Changes to a minibinder against a Laceyella putida nuclease family protein

A tryptophan, with its broad ring and hydrogen-bonding NH, stands out on the helical surface of the target, a GIY-YIG nuclease family protein from Laceyella putida. The starting binder, 84 residues long, meets this surface mainly through its second helix. All structures and effects here come from computer prediction, not measurement.

Target sequence: MNDINAKLLSLPDEQKLELLNWSEQLRKKTKQGRYKRIDVVTFPTHISGVYTIINRVSGKQYIGQSTCINDRISKHRSLLSMGLHPSIQLQRDYYNLGPEAFDVVILEKVPDKKMLRQRENYWISAYKVTELYNTVRDHQRATRAHKRKQYDEQYIQGSLFDFIN

Starting binder: MSKRERLFEILDRLAARASPDIEGGLIKLKVLAFIAPSSAEARRALVEAAEETLEIARRSGNPENVRDLEEFVRLAREIEAEAQ

Co-folded model of the target and the binder:
């Protein structure tokens, strides 16, 4: 354990980023196989992280973060069912296509809640704005924040430790 | 090609199939393979993580993943044994 952590921390920054990028590309690829219907899904009650709500017909996504994904998805489901969701376009698509057209995926478990916004920004920036229900303004903000964040040594080190635990 | 390079090729094949049940295992294997040359503890952990990931793949029943992970385990064990 200590030797592994020490060797991991001592990797050149380029190699640390290579590992992070490889893992993020894998998570992007595995997303489709992790789809679970929004109208019936539950998650363990202590998962903190980044999630997406996916329109299976269009591929369009709403990306968010929560300290408790299960509670947040329950709130999305309730608001969508009542016609009260703050995303006008997500609400309209939900009405027109029905709940069975929408799935949820946990994109990344993020136990350190201080990192949630930073990881949300990465995932928002990983998709084109036309692929998202998130606003253009949110996408632009996330893209700027992600570029700045890729030099944050504490963030990179935290991610690498999570990979091996 | 070195045994470690073969490990990375196997990981890329597994990643291309994008099976979500072994995603966490594959990430762990990639990291451990990076530090295996410099750490005996990492070489041992690599074997253990490969065996755990193989067990997961056997339960989900994708025979291509099982075959690739069986080869990965053999190579990881050889790498550990040769470093003694």
């Amino acid at each position: 354990m200590n030797d592994i952590n020490a060797k991991l921390l001592s990797l050149p920054d380029e190699q640390k980023l290579e590992l992070l990028n490889w893992s993020e590309q894998l998570r992007k690829k595995t997303k489709q196989g992790r789809y679970k219907r929004i109208d019936v899904v539950t998650f363990p009650t202590h998962i903190s992280g980044v999630y997406t709500i996916i329109n299976r017909v269009s591929g369009k996504q709403y990306i968010g973060q929560s300290t408790c994904i299960n509670d947040r998805i329950s709130k999305h489901r309730s608001l969508l069912s009542m016609g009260l969701h703050p995303s006008i376009q997500l609400q309209r698509d939900y009405y027109n296509l029905g709940p069975e057209a929408f799935d949820v995926v946990i994109l990344e478990k993020v136990p350190d809640k201080k990192m949630l916004r930073q990881r949300e920004n990465y995932w928002i920036s990983a998709y084109k704005v036309t692929e998202l229900y998130n606003t253009v303004r949110d996408h632009q903000r996330a893209t700027r924040a992600h570029k700045r964040k890729q030099y944050d040594e504490q963030y990179i080190q935290g991610s690498l430790f999570d990979f091996i635990n | 090609m070195s045994k470690r390079e073969r490990l990375f090729e196997i990981l890329d094949r597994l990643a291309a199939r994008a099976s979500p049940d072994i995603e966490g295992g594959l990430i762990k294997l990639k990291v451990l393979a990076f530090i295996a040359p410099s750490s005996a503890e990492a070489r041992r952990a690599l074997v253990e993580a490969a065996e755990e990931t193989l067990e997961i793949a056997r339960r989900s029943g994708n025979p291509e993943n099982v075959r690739d992970l069986e080869e990965f385990v053999r190579l990881a064990r050889e790498i550990e044994a040769e470093a003694q």

Each design is built on and compared with the incumbent, the best so far. Changes always refer to binder residues.

Design 1. Leu26Lys, Ile27Val and Ile35Leu alter the second helix, where Leu26 touches the target's own Leu26, Ile27 meets target Ser23, Leu26, Arg27 and Phe163, and Ile35 meets target Ile4, Lys7, Leu8 and Leu11. Predicted binding moves sharply downward. No reliable complex emerges. Disrupted hydrophobic packing is plausible, though no single change can be blamed.

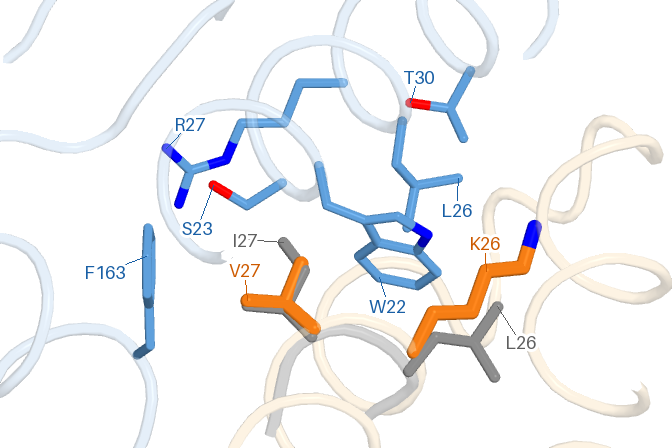
Ile27Val and Leu26Lys are overlaid on the earlier pose near target Trp22, Leu26 and Phe163, with old side chains gray, new ones orange and target residues blue. The close-ups each come from a single predicted structure, whose polar contacts are dashed; only those that persist from model to model count as bonds in the text.

Design 2. Lys30Phe replaces a second-helix lysine lying against target Trp22. Should it be adopted, the target is expected to be held far more weakly. The model cannot place the binder with confidence; perhaps a rigid ring fits these surroundings less readily than a flexible chain.

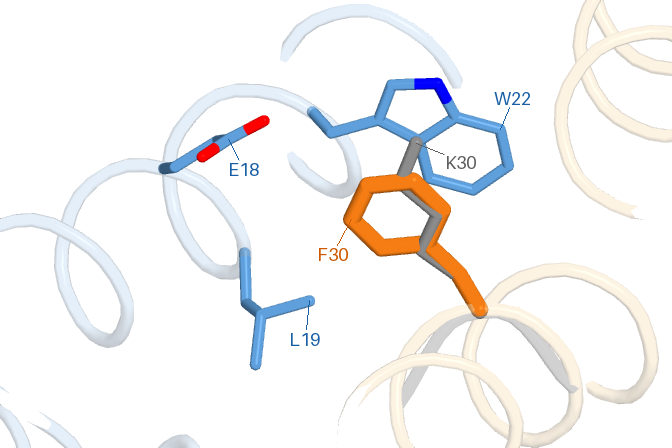
Lys30Phe is overlaid on the earlier pose beside target Glu18, Leu19 and Trp22.

Design 3. After Lys30Tyr, at the same contact with target Trp22, the predicted affinity is much lower. Placement is again uncertain, suggesting that a hydroxyl does not help a ring fit here.

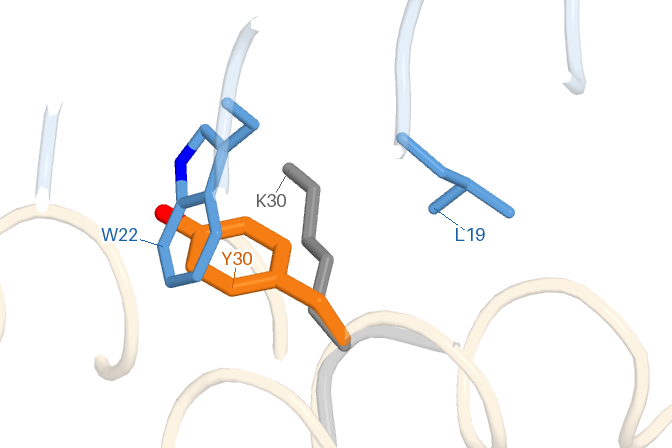
Lys30Tyr is overlaid on the earlier pose beside target Leu19 and Trp22.

Design 4. Consider Lys28Thr, Phe34Leu and Ser38Leu in the second helix. Lys28 touches target Ile164, Phe34 covers target Gln15, Glu18 and Leu19, and Ser38 meets target Lys7. Relative to the incumbent, computed affinity is lowered. Thr28 finds no lasting partner, Leu34 touches target Leu11 and Leu19, and Leu38 stays against target Lys7. Binder Glu23 loses its salt bridge to target Arg34, and binder Pro20 leaves target Gly33. These losses may together explain the decline.

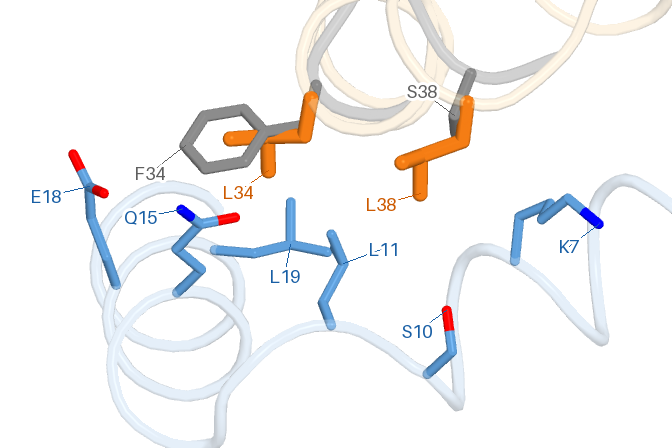
Phe34Leu and Ser38Leu are shown with target Lys7, Leu11, Gln15, Glu18 and Leu19.

Design 5. Ile27Phe enlarges the residue nestled among target Ser23, Leu26, Arg27 and Phe163. The predicted direction for binding is steeply downward. No dependable arrangement is found, possibly because the ring crowds a space that suits isoleucine.

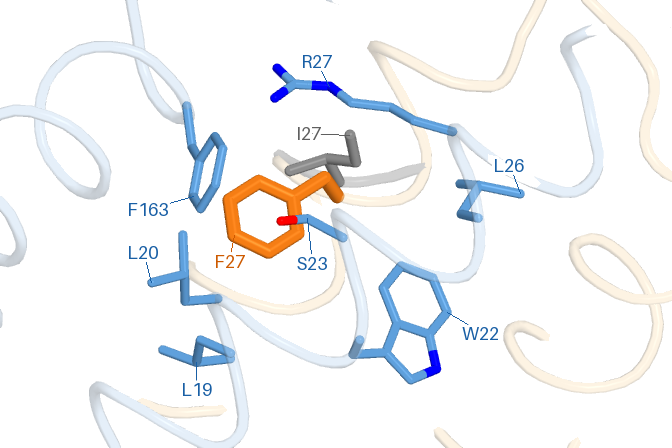
Ile27Phe is overlaid on the earlier pose near target Ser23, Leu26, Arg27 and Phe163.

Design 6. Ser39Asn changes a loop residue hydrogen-bonded to target Asp3. If it is adopted, the modelled hold on the target is far weaker. Asn39 keeps the bond and touches target Lys7. Binder Glu23 gains a salt bridge to target Arg27, while binder Val31 loses target Phe163. These shifts do not explain so large a drop.

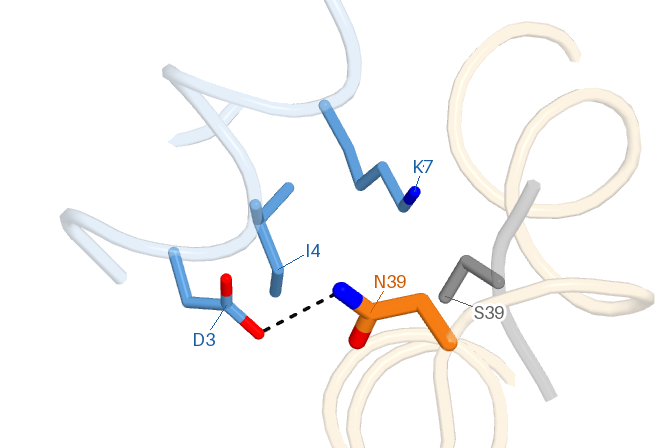
Ser39Asn is shown with target Asp3, Ile4 and Lys7.

Design 7. Leu11Tyr, Asp12Glu and Leu26Val come together. In the first helix, Leu11 grazes target Trp22 and Asp12 hydrogen-bonds to it; binder Leu26 touches target Leu26. After these changes, predicted affinity is much lower. The complex is poorly defined. Altered geometry around the tryptophan could contribute, but the effects cannot be separated.

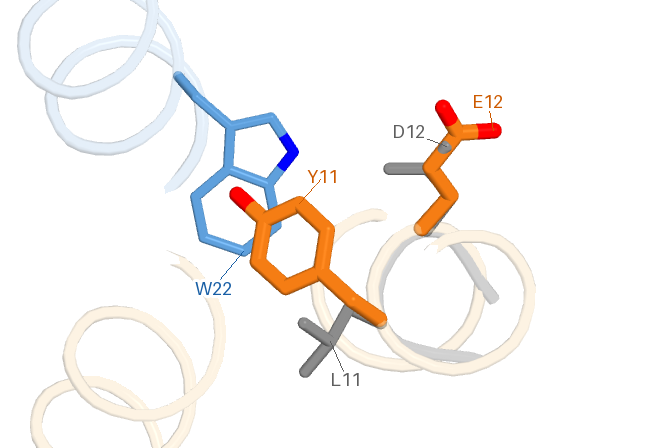
Asp12Glu and Leu11Tyr are overlaid on the earlier pose beside target Trp22.

Design 8. Consider Asp12Asn, Pro20Ala and Phe34Leu. Asp12 bonds to target Trp22, Pro20 in the second helix touches target Gly33 and Arg34, and Phe34 covers target Gln15, Glu18 and Leu19. Computed affinity is neither appreciably raised nor lowered, and the incumbent stays. Asn12 preserves the hydrogen bond, Ala20 only brushes target Thr30 and Arg34, and Leu34 retains target Leu19. Binder Glu23 gains a salt bridge to target Arg27. The bond at position 12 apparently needs no negative charge.

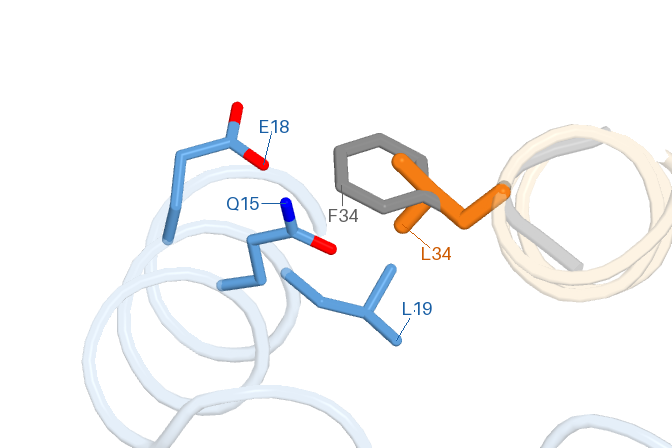
Phe34Leu is shown with target Gln15, Glu18 and Leu19.

Design 9. Ala18His alters a loop residue resting on target Lys29 and Thr30. Predicted binding heads strongly downward. The binder's position becomes uncertain, perhaps because the loop has little room for a ring.

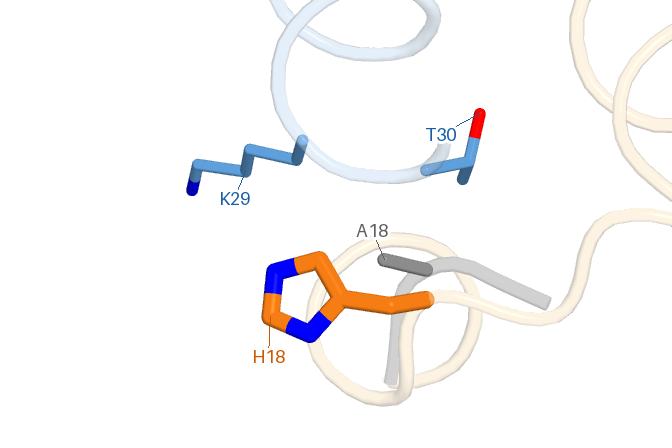
Ala18His is shown with target Lys29 and Thr30.

Design 10. Leu26Phe replaces the binder's contact with target Leu26. Should it be adopted, the target is predicted to be held much more loosely. No convincing complex forms in the model. With lysine and valine also appearing in weaker designs, leucine's shape may matter beyond its hydrophobicity.

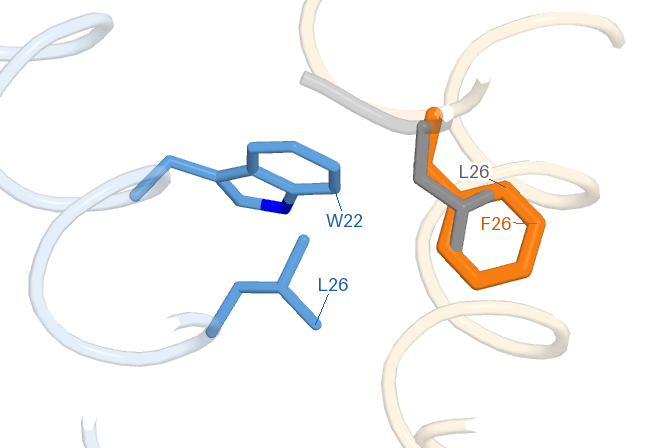
Leu26Phe is shown with target Trp22 and Leu26.

Design 11. Asp12Leu and Ala15Glu change first-helix contacts with target Trp22. Glu41Tyr replaces a third-helix residue that touches target Ile4 and bonds to the backbone of target Met1 and Asp3, despite the latter's like charge. Afterwards, expected affinity is far lower. The binder has no trustworthy placement. Leucine cannot keep the bond to the tryptophan, although the other changes may matter as much.

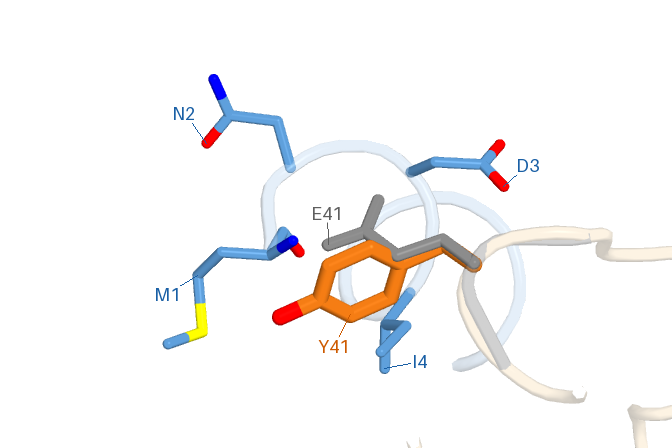
Glu41Tyr is overlaid on the earlier pose near target Met1, Asp3 and Ile4.

Design 12. Consider Val31Ala, which trims a second-helix residue touching target Leu8, Leu19, Phe163 and Ile164. Predicted affinity is raised, and this design becomes the incumbent. Ala31 keeps only target Leu19. Lost contacts do not explain a gain, but the smaller side chain may let the helix settle more comfortably.

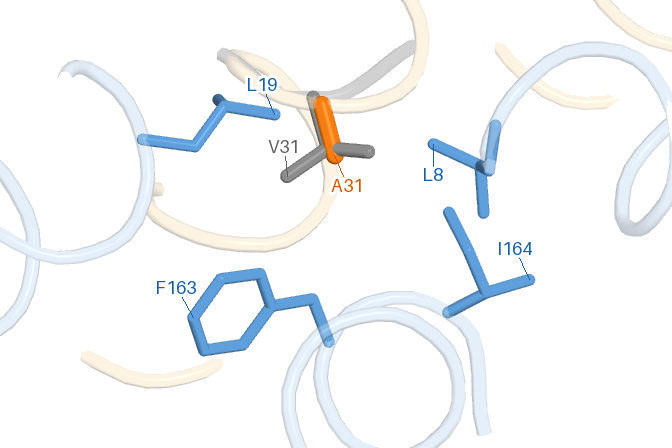
Val31Ala is shown with target Leu8, Leu19, Phe163 and Ile164.

Design 13. Lys30Phe is now combined with Ala31, replacing a lysine that touches target Leu19 and Trp22. The computed effect on binding is sharply downward. No well-defined complex results, so trimming the neighbour seems insufficient to accommodate the ring.

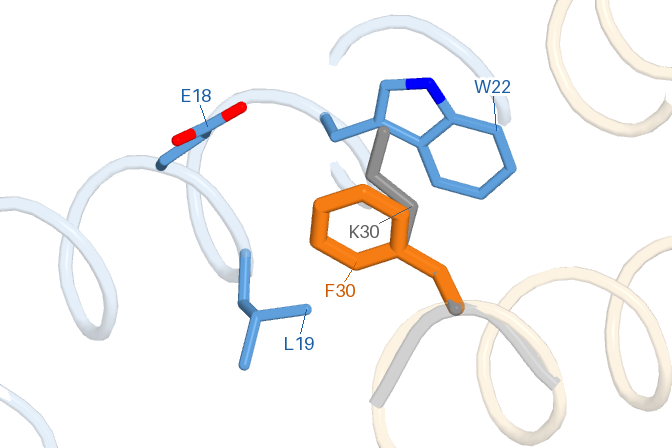
Lys30Phe is overlaid on the earlier pose near target Glu18, Leu19 and Trp22.

Design 14. Lys28Arg, Lys30Phe and Phe34Ile alter the second helix. Lys28 touches target Ile164 and bonds to its backbone, Lys30 meets target Leu19 and Trp22, and Phe34 covers target Leu11, Gln15, Glu18 and Leu19. Should these be adopted, the target is predicted to be held far more tightly, and all three are carried forward. The binder shifts. Arg28 forms a salt bridge with target Glu131 and hydrogen bonds with target Asn5 and the Ser58 backbone. Phe30 lies against target Glu18, Leu19 and Trp22, which Ile34 largely leaves to it, only skimming target Gln15, Glu18 and Leu19. Binder Asp21 reaches target Trp123, and binder Glu23 trades target Arg27 and Thr30 for a salt bridge with target Lys36. The smaller residue 34 may make room for Phe30 while arginine anchors the new position, but no change earns the credit alone.

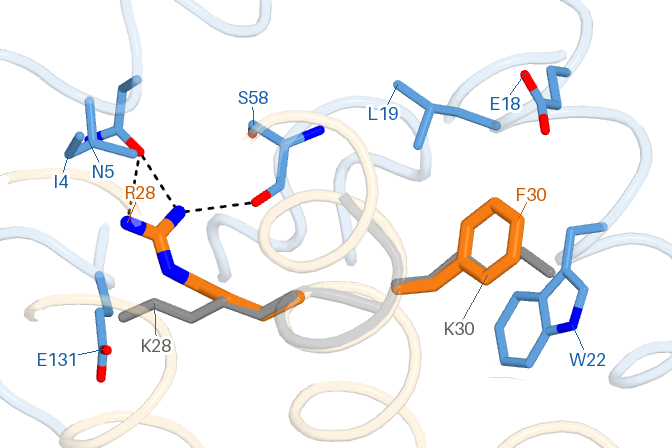
Lys28Arg and Lys30Phe are shown, with the old binder overlaid on the new pose, near target Asn5, Trp22, Ser58 and Glu131.

Design 15. Asp12Arg replaces the hydrogen-bond partner of target Trp22. After it, predicted affinity is much lower. Arg12 touches the ring without bonding to it. Binder Pro20 and Asp21 gain contacts, but binder Ala15, Glu23 and Ile27 lose target Gln25, Val105 and Ser23, respectively. Arginine cannot accept a hydrogen bond from the ring's NH, a likely cause.

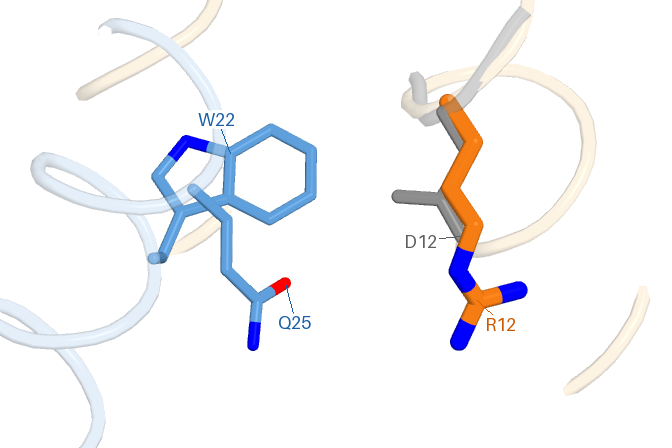
Asp12Arg is shown with target Trp22 and Gln25.

Design 14 is the best overall, carrying Lys28Arg, Lys30Phe, Val31Ala and Phe34Ile. Its interface is confidently modelled, and its predicted binding is far stronger than the starting binder's.

Final binder: MSKRERLFEILDRLAARASPDIEGGLIRLFALAIIAPSSAEARRALVEAAEETLEIARRSGNPENVRDLEEFVRLAREIEAEAQ

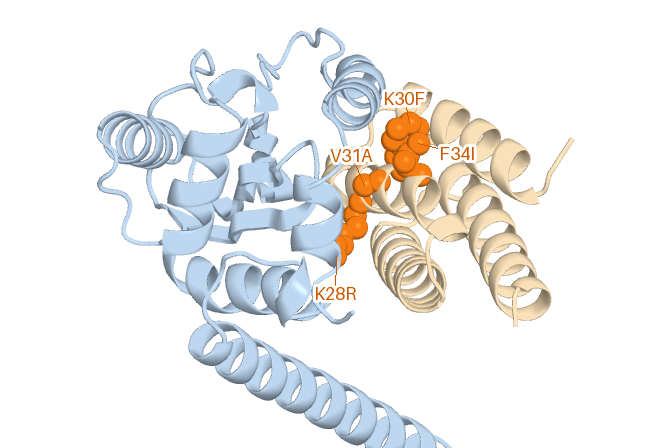
The final complex is shown with the target pale blue, the binder pale orange and side chains that differ from the start as orange spheres.

The predictions favor surrounding target Trp22 with binder Leu11, Ala15 and Phe30, plus a short hydrogen-bond acceptor at position 12. They favor aliphatic residues at binder positions 26, 27 and 35, with Ile27 against target Leu26 and Ile54, and Ile35 against target Ile4, Leu8 and Leu11. A small residue suits position 31. Binder Arg28 and Glu23 supply charges complementary to target Glu131 and Lys36, and in the third helix, binder Ile56 covers target Trp123, Ala126 and Tyr127. The predictions disfavor arginine at binder position 12, asparagine at 39, and the rings tried at 18, 26 and 27. A ring at 30 is favored only in the company of Arg28 and Ile34, so neighbouring changes are best judged together.